Researcher: The surface this nanobody covers on its target, a CoA-binding domain-containing protein, is made of loops and parts of helices, with lysines beside a largely nonpolar patch.

The target sequence is: MNFKLFLDKKNVIAVVGASDNREKYGNIIYRDLRSSNYKVFPVNPKVEIVEGDKCYYTLSEIPIKVSVVNTVVPPFVTEQIVKECKELGIDKVWMQPGSESEKAIAFCKENGIDVIYENCIMTQRRLLEAEQETKTC

The starting nanobody is: QVQLQESGGGLVQAGGSLRLSCAASGTILSELGDGWYRQAPGKERELVAGIDDDDITYYADSVKSRFTISRDNAKNTVYLQMNSLKPEDTAVYYCAAMRIGWFASTYWGQGTQVTVSS

In silico complex, binder last:
């Protein structure tokens, strides 16, 4: 799995399933990425604001090109999101544990979309940053 | 321990209606993604309807406008109202509850048979 490609700070990340409830995973992930200096946008059709930032109803409403989509939604929603990614030319999808669908993973592979699954984006971000810190000593 | 118990299946004539119920214990359905899936003999299990933790609903094209998913949070129960039933709707129907997070969990009911006669 190519974690470095997805976690490059040049990526623009959309968190689909971001939440305004700070106890929910979609909020925790959004805050983690934002505080780690990623350009990140929350997407949730039922929420207008997440952590003081505008929340977008759909991926297509985000005003700049998204390069990575992180799904924090049930698998049946992930299946719809990957179709949107193909339509928008988004070529990287990171499915959080529990957000995966065999159909969605197959769709990504068939359409040239790089996919990560069975891995938490927060965990892999922390591991990557720990590697970089040891190199600066 | 998480348990999902379906009820409401049975035999019905084409054009009829059934209401399926899925009562949960050991978890709170409003915090999860919940869904109804079905499997006909010789076919793969397919999504029929889903409801996420923001109450957004999703439907397979084959059941759109005929089926309605809903959730009663006070009863910790998810429902599938099935109207205008067709013989093609004959299947075992399964309730599922899906947790997204550090560790994934998907819970399934035992299934309830729905048979639609012509």
């Amino acid at each position: 799995m190519n974690f470095k490609l997805f976690l490059d700070k040049k990526n623009v990340i959309a968190v689909v399933g971001a939440s305004d409830n700070r106890e929910k995973y979609g909020n925790i992930i959004y805050r983690d990425l934002r505080s780690s200096n990623y350009k990140v946008f929350p997407v949730n059709p039922k929420v207008e604001i997440v952590e003081g930032d505008k929340c977008y109803y759909t991926l297509s409403e985000i005003p700049i090109k998204v390069s990575v989509v992180n799904t924090v939604v049930p698998p049946f929603v992930t299946e719809q999101i990957v179709k949107e990614c193909k339509e928008l030319g988004i070529d990287k999808v990171w499915m959080q544990p529990g957000s995966e669908s065999e159909k969605a993973i197959a769709f990504c592979k068939e359409n040239g979309i790089d996919v990560i699954y069975e891995n938490c984006i927060m965990t892999q971000r922390r591991l990557l940053e720990a590697e970089q810190e040891t190199k600066t000593c | 321990q998480v348990q999902l118990q379906e009820s409401g299946g049975g035999l019905v004539q084409a054009g009829g209606s059934l209401r399926l119920s899925c009562a949960a214990s050991g978890t709170i359905l409003s915090e999860l993604g919940d869904g109804w899936y079905r499997q006909a003999p010789g076919k793969e299990r397919e999504l029929v309807a889903g409801i996420d933790d923001d109450d957004i609903t999703y439907y397979a094209d084959s059941v759109k406008s005929r089926f309605t998913i809903s959730r009663d949070n006070a009863k910790n129960t998810v429902y599938l109202q099935m109207n205008s039933l067709k013989p093609e709707d004959t299947a075992v129907y399964y309730c599922a509850a899906m947790r997204i997070g550090w560790f994934a969990s998907t819970y399934w009911g035992q299934g309830t048979q729905v048979t639609v006669s012509s």

How do they meet?

Modeller: The binder's CDR2 faces target K24, N44 to K46, P74, F76 and V77, while CDR3 reaches target residues including Y25, V72 to F76 and P97 to S99. Numbering is sequential along each chain, not an antibody scheme. All structures and binding changes here are computed predictions, not measurements. Each design is compared with its parent, the best design so far.

Researcher: Is I to L at position 56 better, worse or the same as the parent?

Modeller: About the same, by prediction. In CDR2, leucine rests against target P45 and K46 just as isoleucine does, so these similarly sized nonpolar side chains seem interchangeable here. The parent stays.

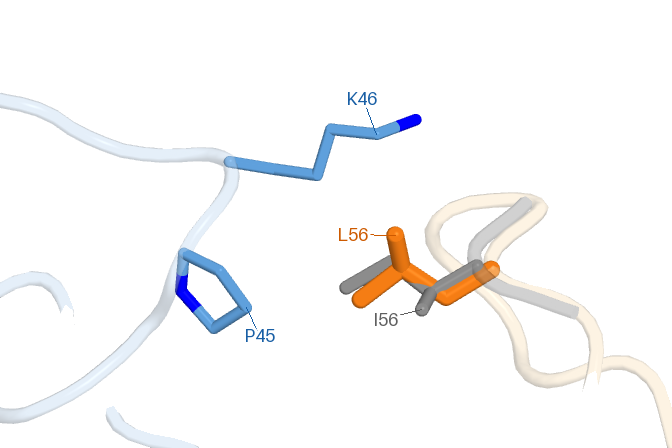
I to L at position 56 beside target P45 and K46, with the old side chain gray, the new one orange and target residues blue. Each close-up shows one of several predicted models, with close polar atoms joined by dashes; the text goes by what most predictions agree on, which may be fewer bonds.

Researcher: Good or bad for binding: I to R at position 51 with D to E at position 53?

Modeller: Very bad, in the model. Binder residue 51 only grazes target F76 either way. The longer E53 keeps its charge but trades the salt bridge with target K24 for a backbone hydrogen bond. That may hurt, though the effects of these CDR2 substitutions cannot be separated.

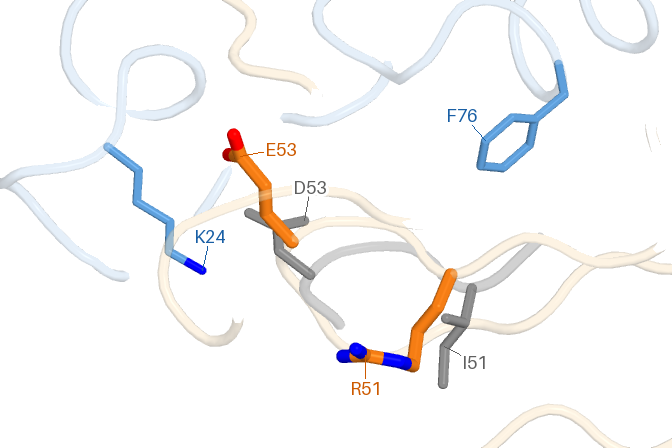
I to R at position 51 and D to E at position 53, with target K24 and F76.

Researcher: Does D to G at position 53 with R to L at position 99 improve on the parent?

Modeller: No, predicted binding declines sharply. Glycine removes the acid that pairs with target K24, while leucine replaces a CDR3 arginine that just brushes target P97 and G98. This design cannot be placed reliably on the target, so its contacts are unknown and neither substitution can be singled out.

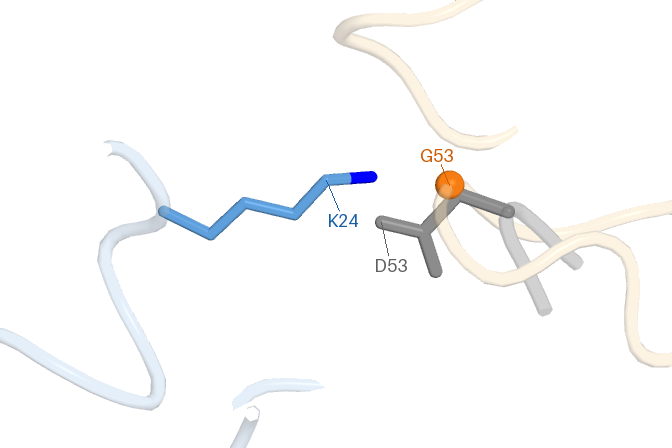
D to G at position 53, with target K24.

Researcher: Following I to G at position 51, how does the binder compare?

Modeller: It is expected to bind far worse, and its bound arrangement is uncertain. The marginal contact of I51 with target F76 does not explain that. Isoleucine may instead support the shape of CDR2, a role that neither glycine nor the earlier arginine would fill well.

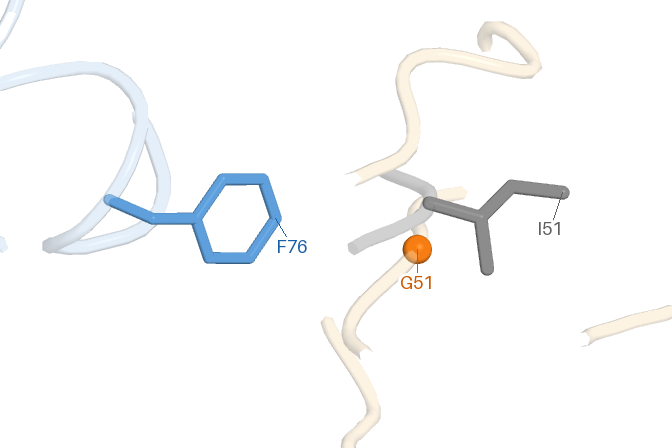
I to G at position 51, with target F76.

Researcher: I need a binder at least as good as the parent. Does I to V at position 100 clear that bar?

Modeller: Yes, it is predicted to surpass it. In CDR3, valine keeps the contacts with target V72, V73, G98 and S99 and gives up P74. A slightly smaller nonpolar side chain probably fits more easily between these loops. This design becomes the parent.

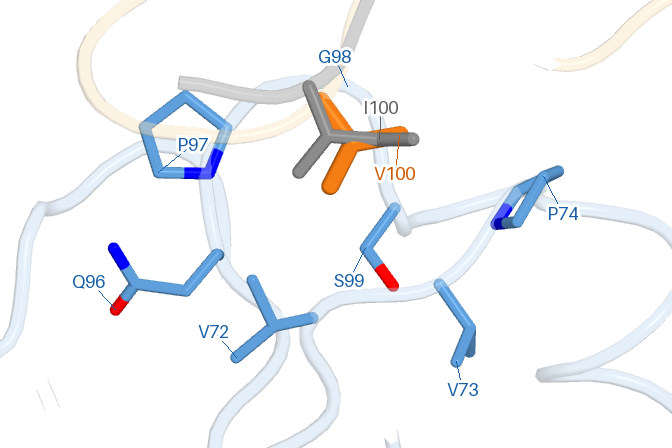
I to V at position 100, among target V72 to P74 and Q96 to S99.

Researcher: Is W to P at position 102 predicted to strengthen or weaken binding?

Modeller: It is predicted to strengthen it. Tryptophan lies against target Y25 and M122, whereas proline meets only Y25. The contacts do not account for the gain, although proline might restrain CDR3 helpfully in this parent. P102 is carried forward with V100.

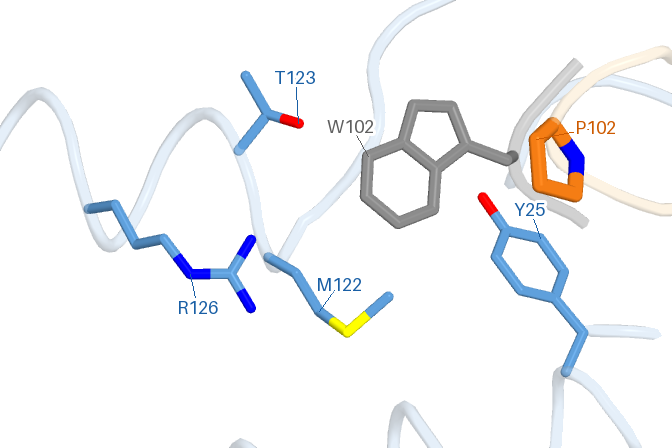
W to P at position 102, with target Y25, M122, T123 and R126.

Researcher: Is D to F at position 52 better, worse or the same?

Modeller: Far worse, as modelled. The ring keeps target P74 and adds V73, but elsewhere in CDR2, D54 loses its salt bridge to target K24 and its hydrogen bond to N44, and binder I56 leaves target P45. The added bulk seems to displace the loop.

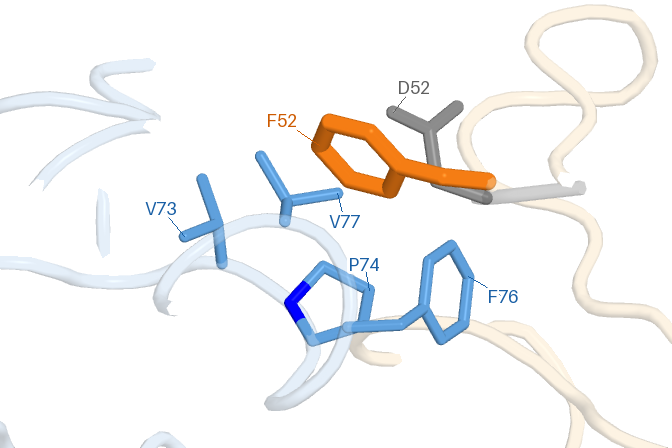
D to F at position 52, with target V73, P74, F76 and V77.

Researcher: Good or bad for binding: I to W at position 56?

Modeller: Bad, according to the prediction. Tryptophan holds target K46 but loses P45, and binder D54 loses its backbone hydrogen bond to K46. The broad ring probably cannot settle where isoleucine or leucine does.

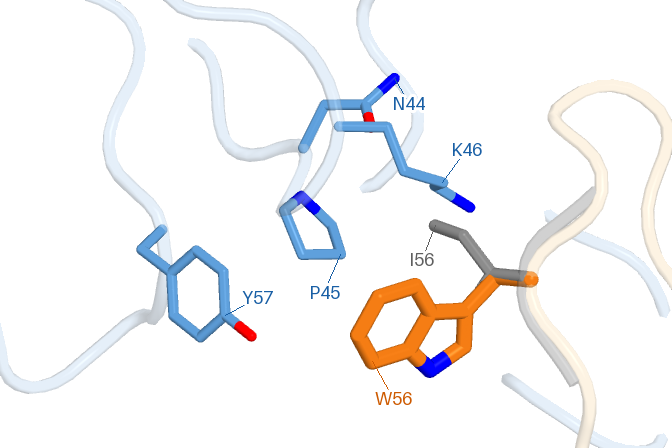
I to W at position 56, with target N44, P45, K46 and Y57.

Researcher: Does R to E at position 99 improve binding?

Modeller: No, computed binding declines. Either side chain only skims target G98, yet the salt bridge from binder D54 to target K24 disappears. The charge reversal may act indirectly, since the local contacts offer no explanation.

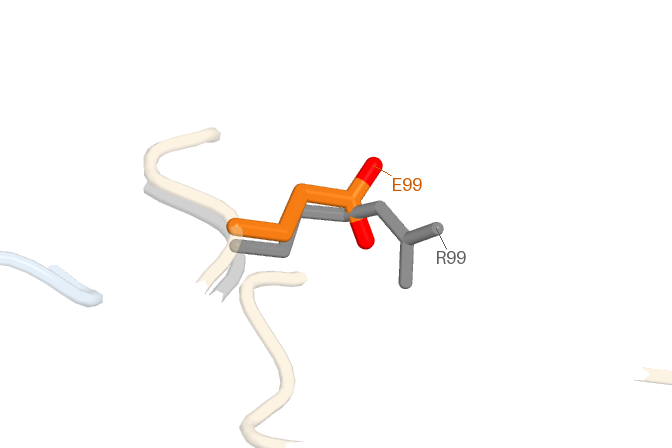
R to E at position 99, with no target residue near enough to draw.

Researcher: Following I to T at position 56, how does the binder compare?

Modeller: It is predicted to bind far worse. Threonine loses target P45 and hardly reaches K46, while binder D54 loses its links to target K24 and N44. Taken with leucine and tryptophan, this suggests that a medium-sized aliphatic side chain here steadies the neighbouring polar contacts.

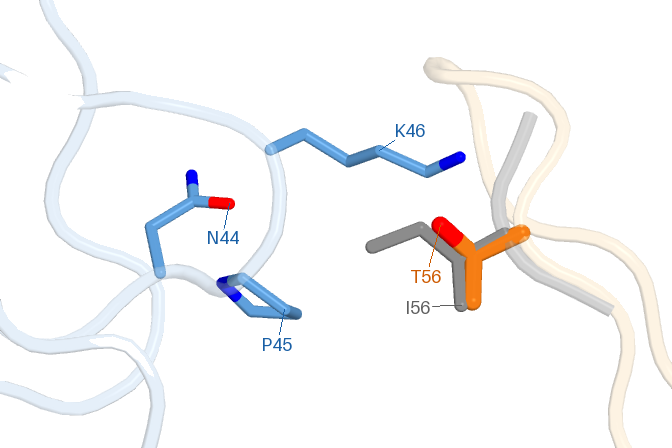
I to T at position 56, with target N44, P45 and K46.

Researcher: Does D to L at position 52 at least match the parent?

Modeller: No, its predicted binding falls far short. Leucine adds target F76 and V77 to P74, and binder L32 and M98 also gain P74. However, binder D54 loses its bonds to target K24 and N44, and binder V100 loses target V73. As with phenylalanine, extra nonpolar contact apparently cannot repay the disrupted polar interactions.

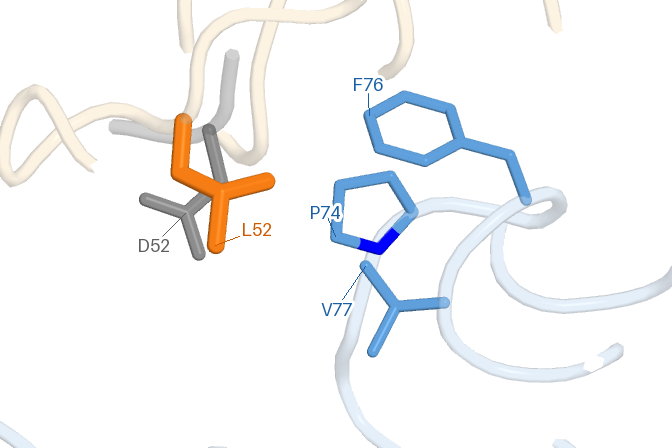
D to L at position 52, with target P74, F76 and V77.

Researcher: Should V to F at position 100 strengthen or weaken binding?

Modeller: It is predicted to weaken it. Phenylalanine keeps target V72, V73 and G98, picks up P74 and loses S99. Both isoleucine and phenylalanine reach P74 and trail valine, which suggests that this space suits a compact side chain.

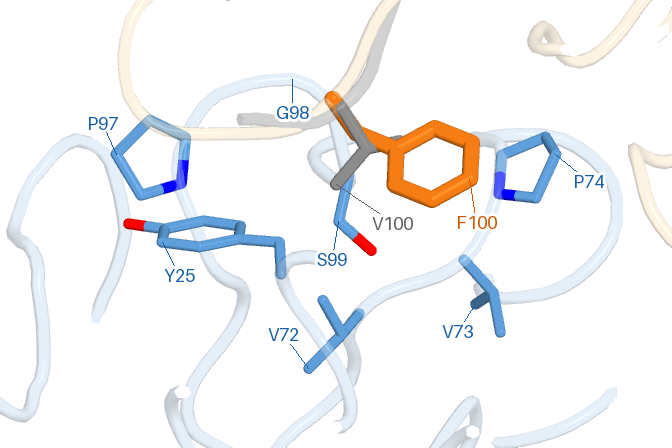
V to F at position 100, with target Y25, V72 to P74 and P97 to S99.

Researcher: Is D to N at position 53 with V to T at position 100 better, worse or the same?

Modeller: Far worse, the model predicts. Uncharged N53 only brushes target K24 and P74, and the K24 salt bridges from binder positions 53 and 54 both vanish. T100 retains target G98 and S99 but loses V72 and V73. Each substitution roughly preserves shape while changing chemistry, so lost charge, lost nonpolar contact or both could be responsible.

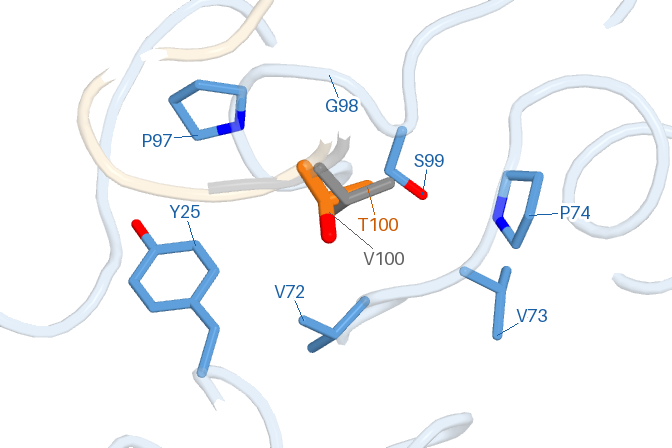
V to T at position 100, with target Y25, V72 to P74 and P97 to S99.

Researcher: Good or bad for binding: A to F at position 104?

Modeller: Very bad, by prediction. This CDR3 alanine sits against target P97, whereas phenylalanine merely grazes P97 and G98. Binder L32 gains target V73 and P74, and binder Y58 gains target Q80, but binder D54, I56 and V100 lose their respective interactions with target K24, P45 and V73. Such scattered changes suggest that the ring shifts the whole binder.

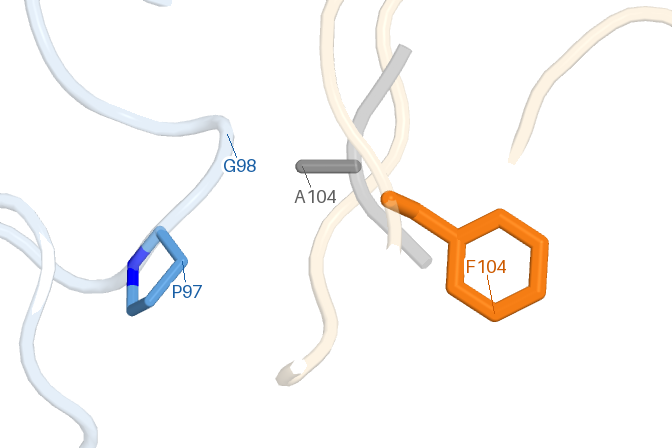
A to F at position 104, with target P97 and G98.

Researcher: Does I to L at position 56 with M to H at position 98 improve binding?

Modeller: Yes, predicted binding improves, and both enter the parent. L56 keeps target P45 and K46, and H98 in CDR3 keeps target P75 and F76, so the contacts do not reveal why. Leucine alone made little difference earlier, hinting that histidine's ring suits those target rings. But that was in another parent, and H98 has no design of its own.

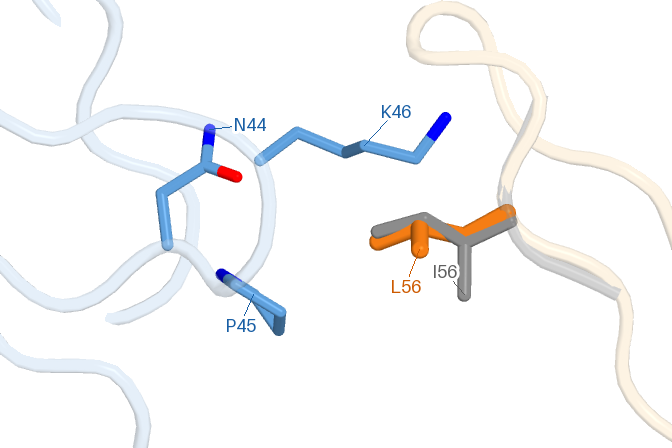
I to L at position 56, with target N44, P45 and K46.

Researcher: Is P to W at position 102 predicted to strengthen or weaken binding?

Modeller: Neither; predicted binding stays about the same, and the parent keeps proline. Tryptophan retains target Y25 and adds I28, while binder V100 loses target V73, perhaps an even trade. Proline's earlier advantage therefore seems to depend on the surrounding sequence.

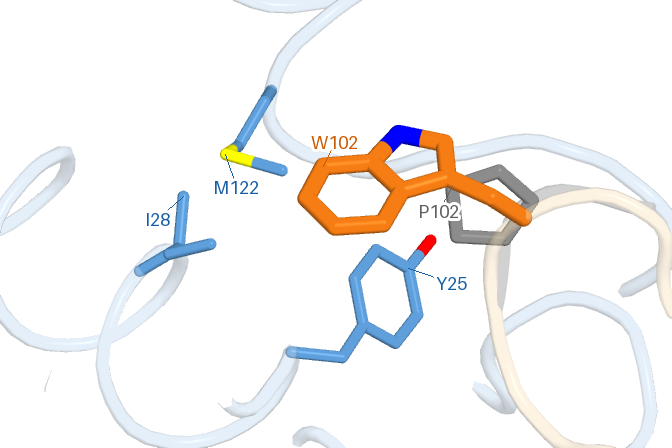
P to W at position 102, with target Y25, I28 and M122.

Researcher: Which design is best overall?

Modeller: The one with I to L at position 56, M to H at position 98, I to V at position 100 and W to P at position 102. It is predicted to bind far better than the start, with a confidently modelled interface.

Its sequence is: QVQLQESGGGLVQAGGSLRLSCAASGTILSELGDGWYRQAPGKERELVAGIDDDDLTYYADSVKSRFTISRDNAKNTVYLQMNSLKPEDTAVYYCAAHRVGPFASTYWGQGTQVTVSS

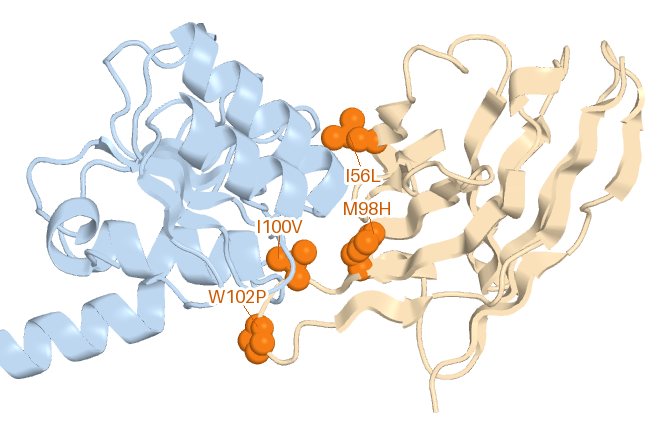
The final complex, with the target pale blue, the binder pale orange and side chains that differ from the start as orange spheres.

Researcher: What does this target want from a binder?

Modeller: The predictions favor an acidic CDR2 beside closely fitted nonpolar contacts. Binder D53 and D54 pair with target K24, and D54 also hydrogen bonds to target N44 and K46. The binder does best with aspartate at 52, isoleucine at 51, and leucine or isoleucine at 56. In CDR3, the predictions favor valine at 100 and alanine at 104, with histidine at 98 alongside L56, and in that setting either proline or tryptophan at 102.

Binder L47 in the framework and Y58 cover target F76, and binder G101 makes a backbone hydrogen bond with target P97, though no substitution probes them. The predictions argue against larger nonpolar residues at 52, phenylalanine at 100 or 104, tryptophan or threonine at 56, glycine at 51 and glutamate at 99. Above all, they disfavor added contact that comes at the cost of a salt bridge to target K24.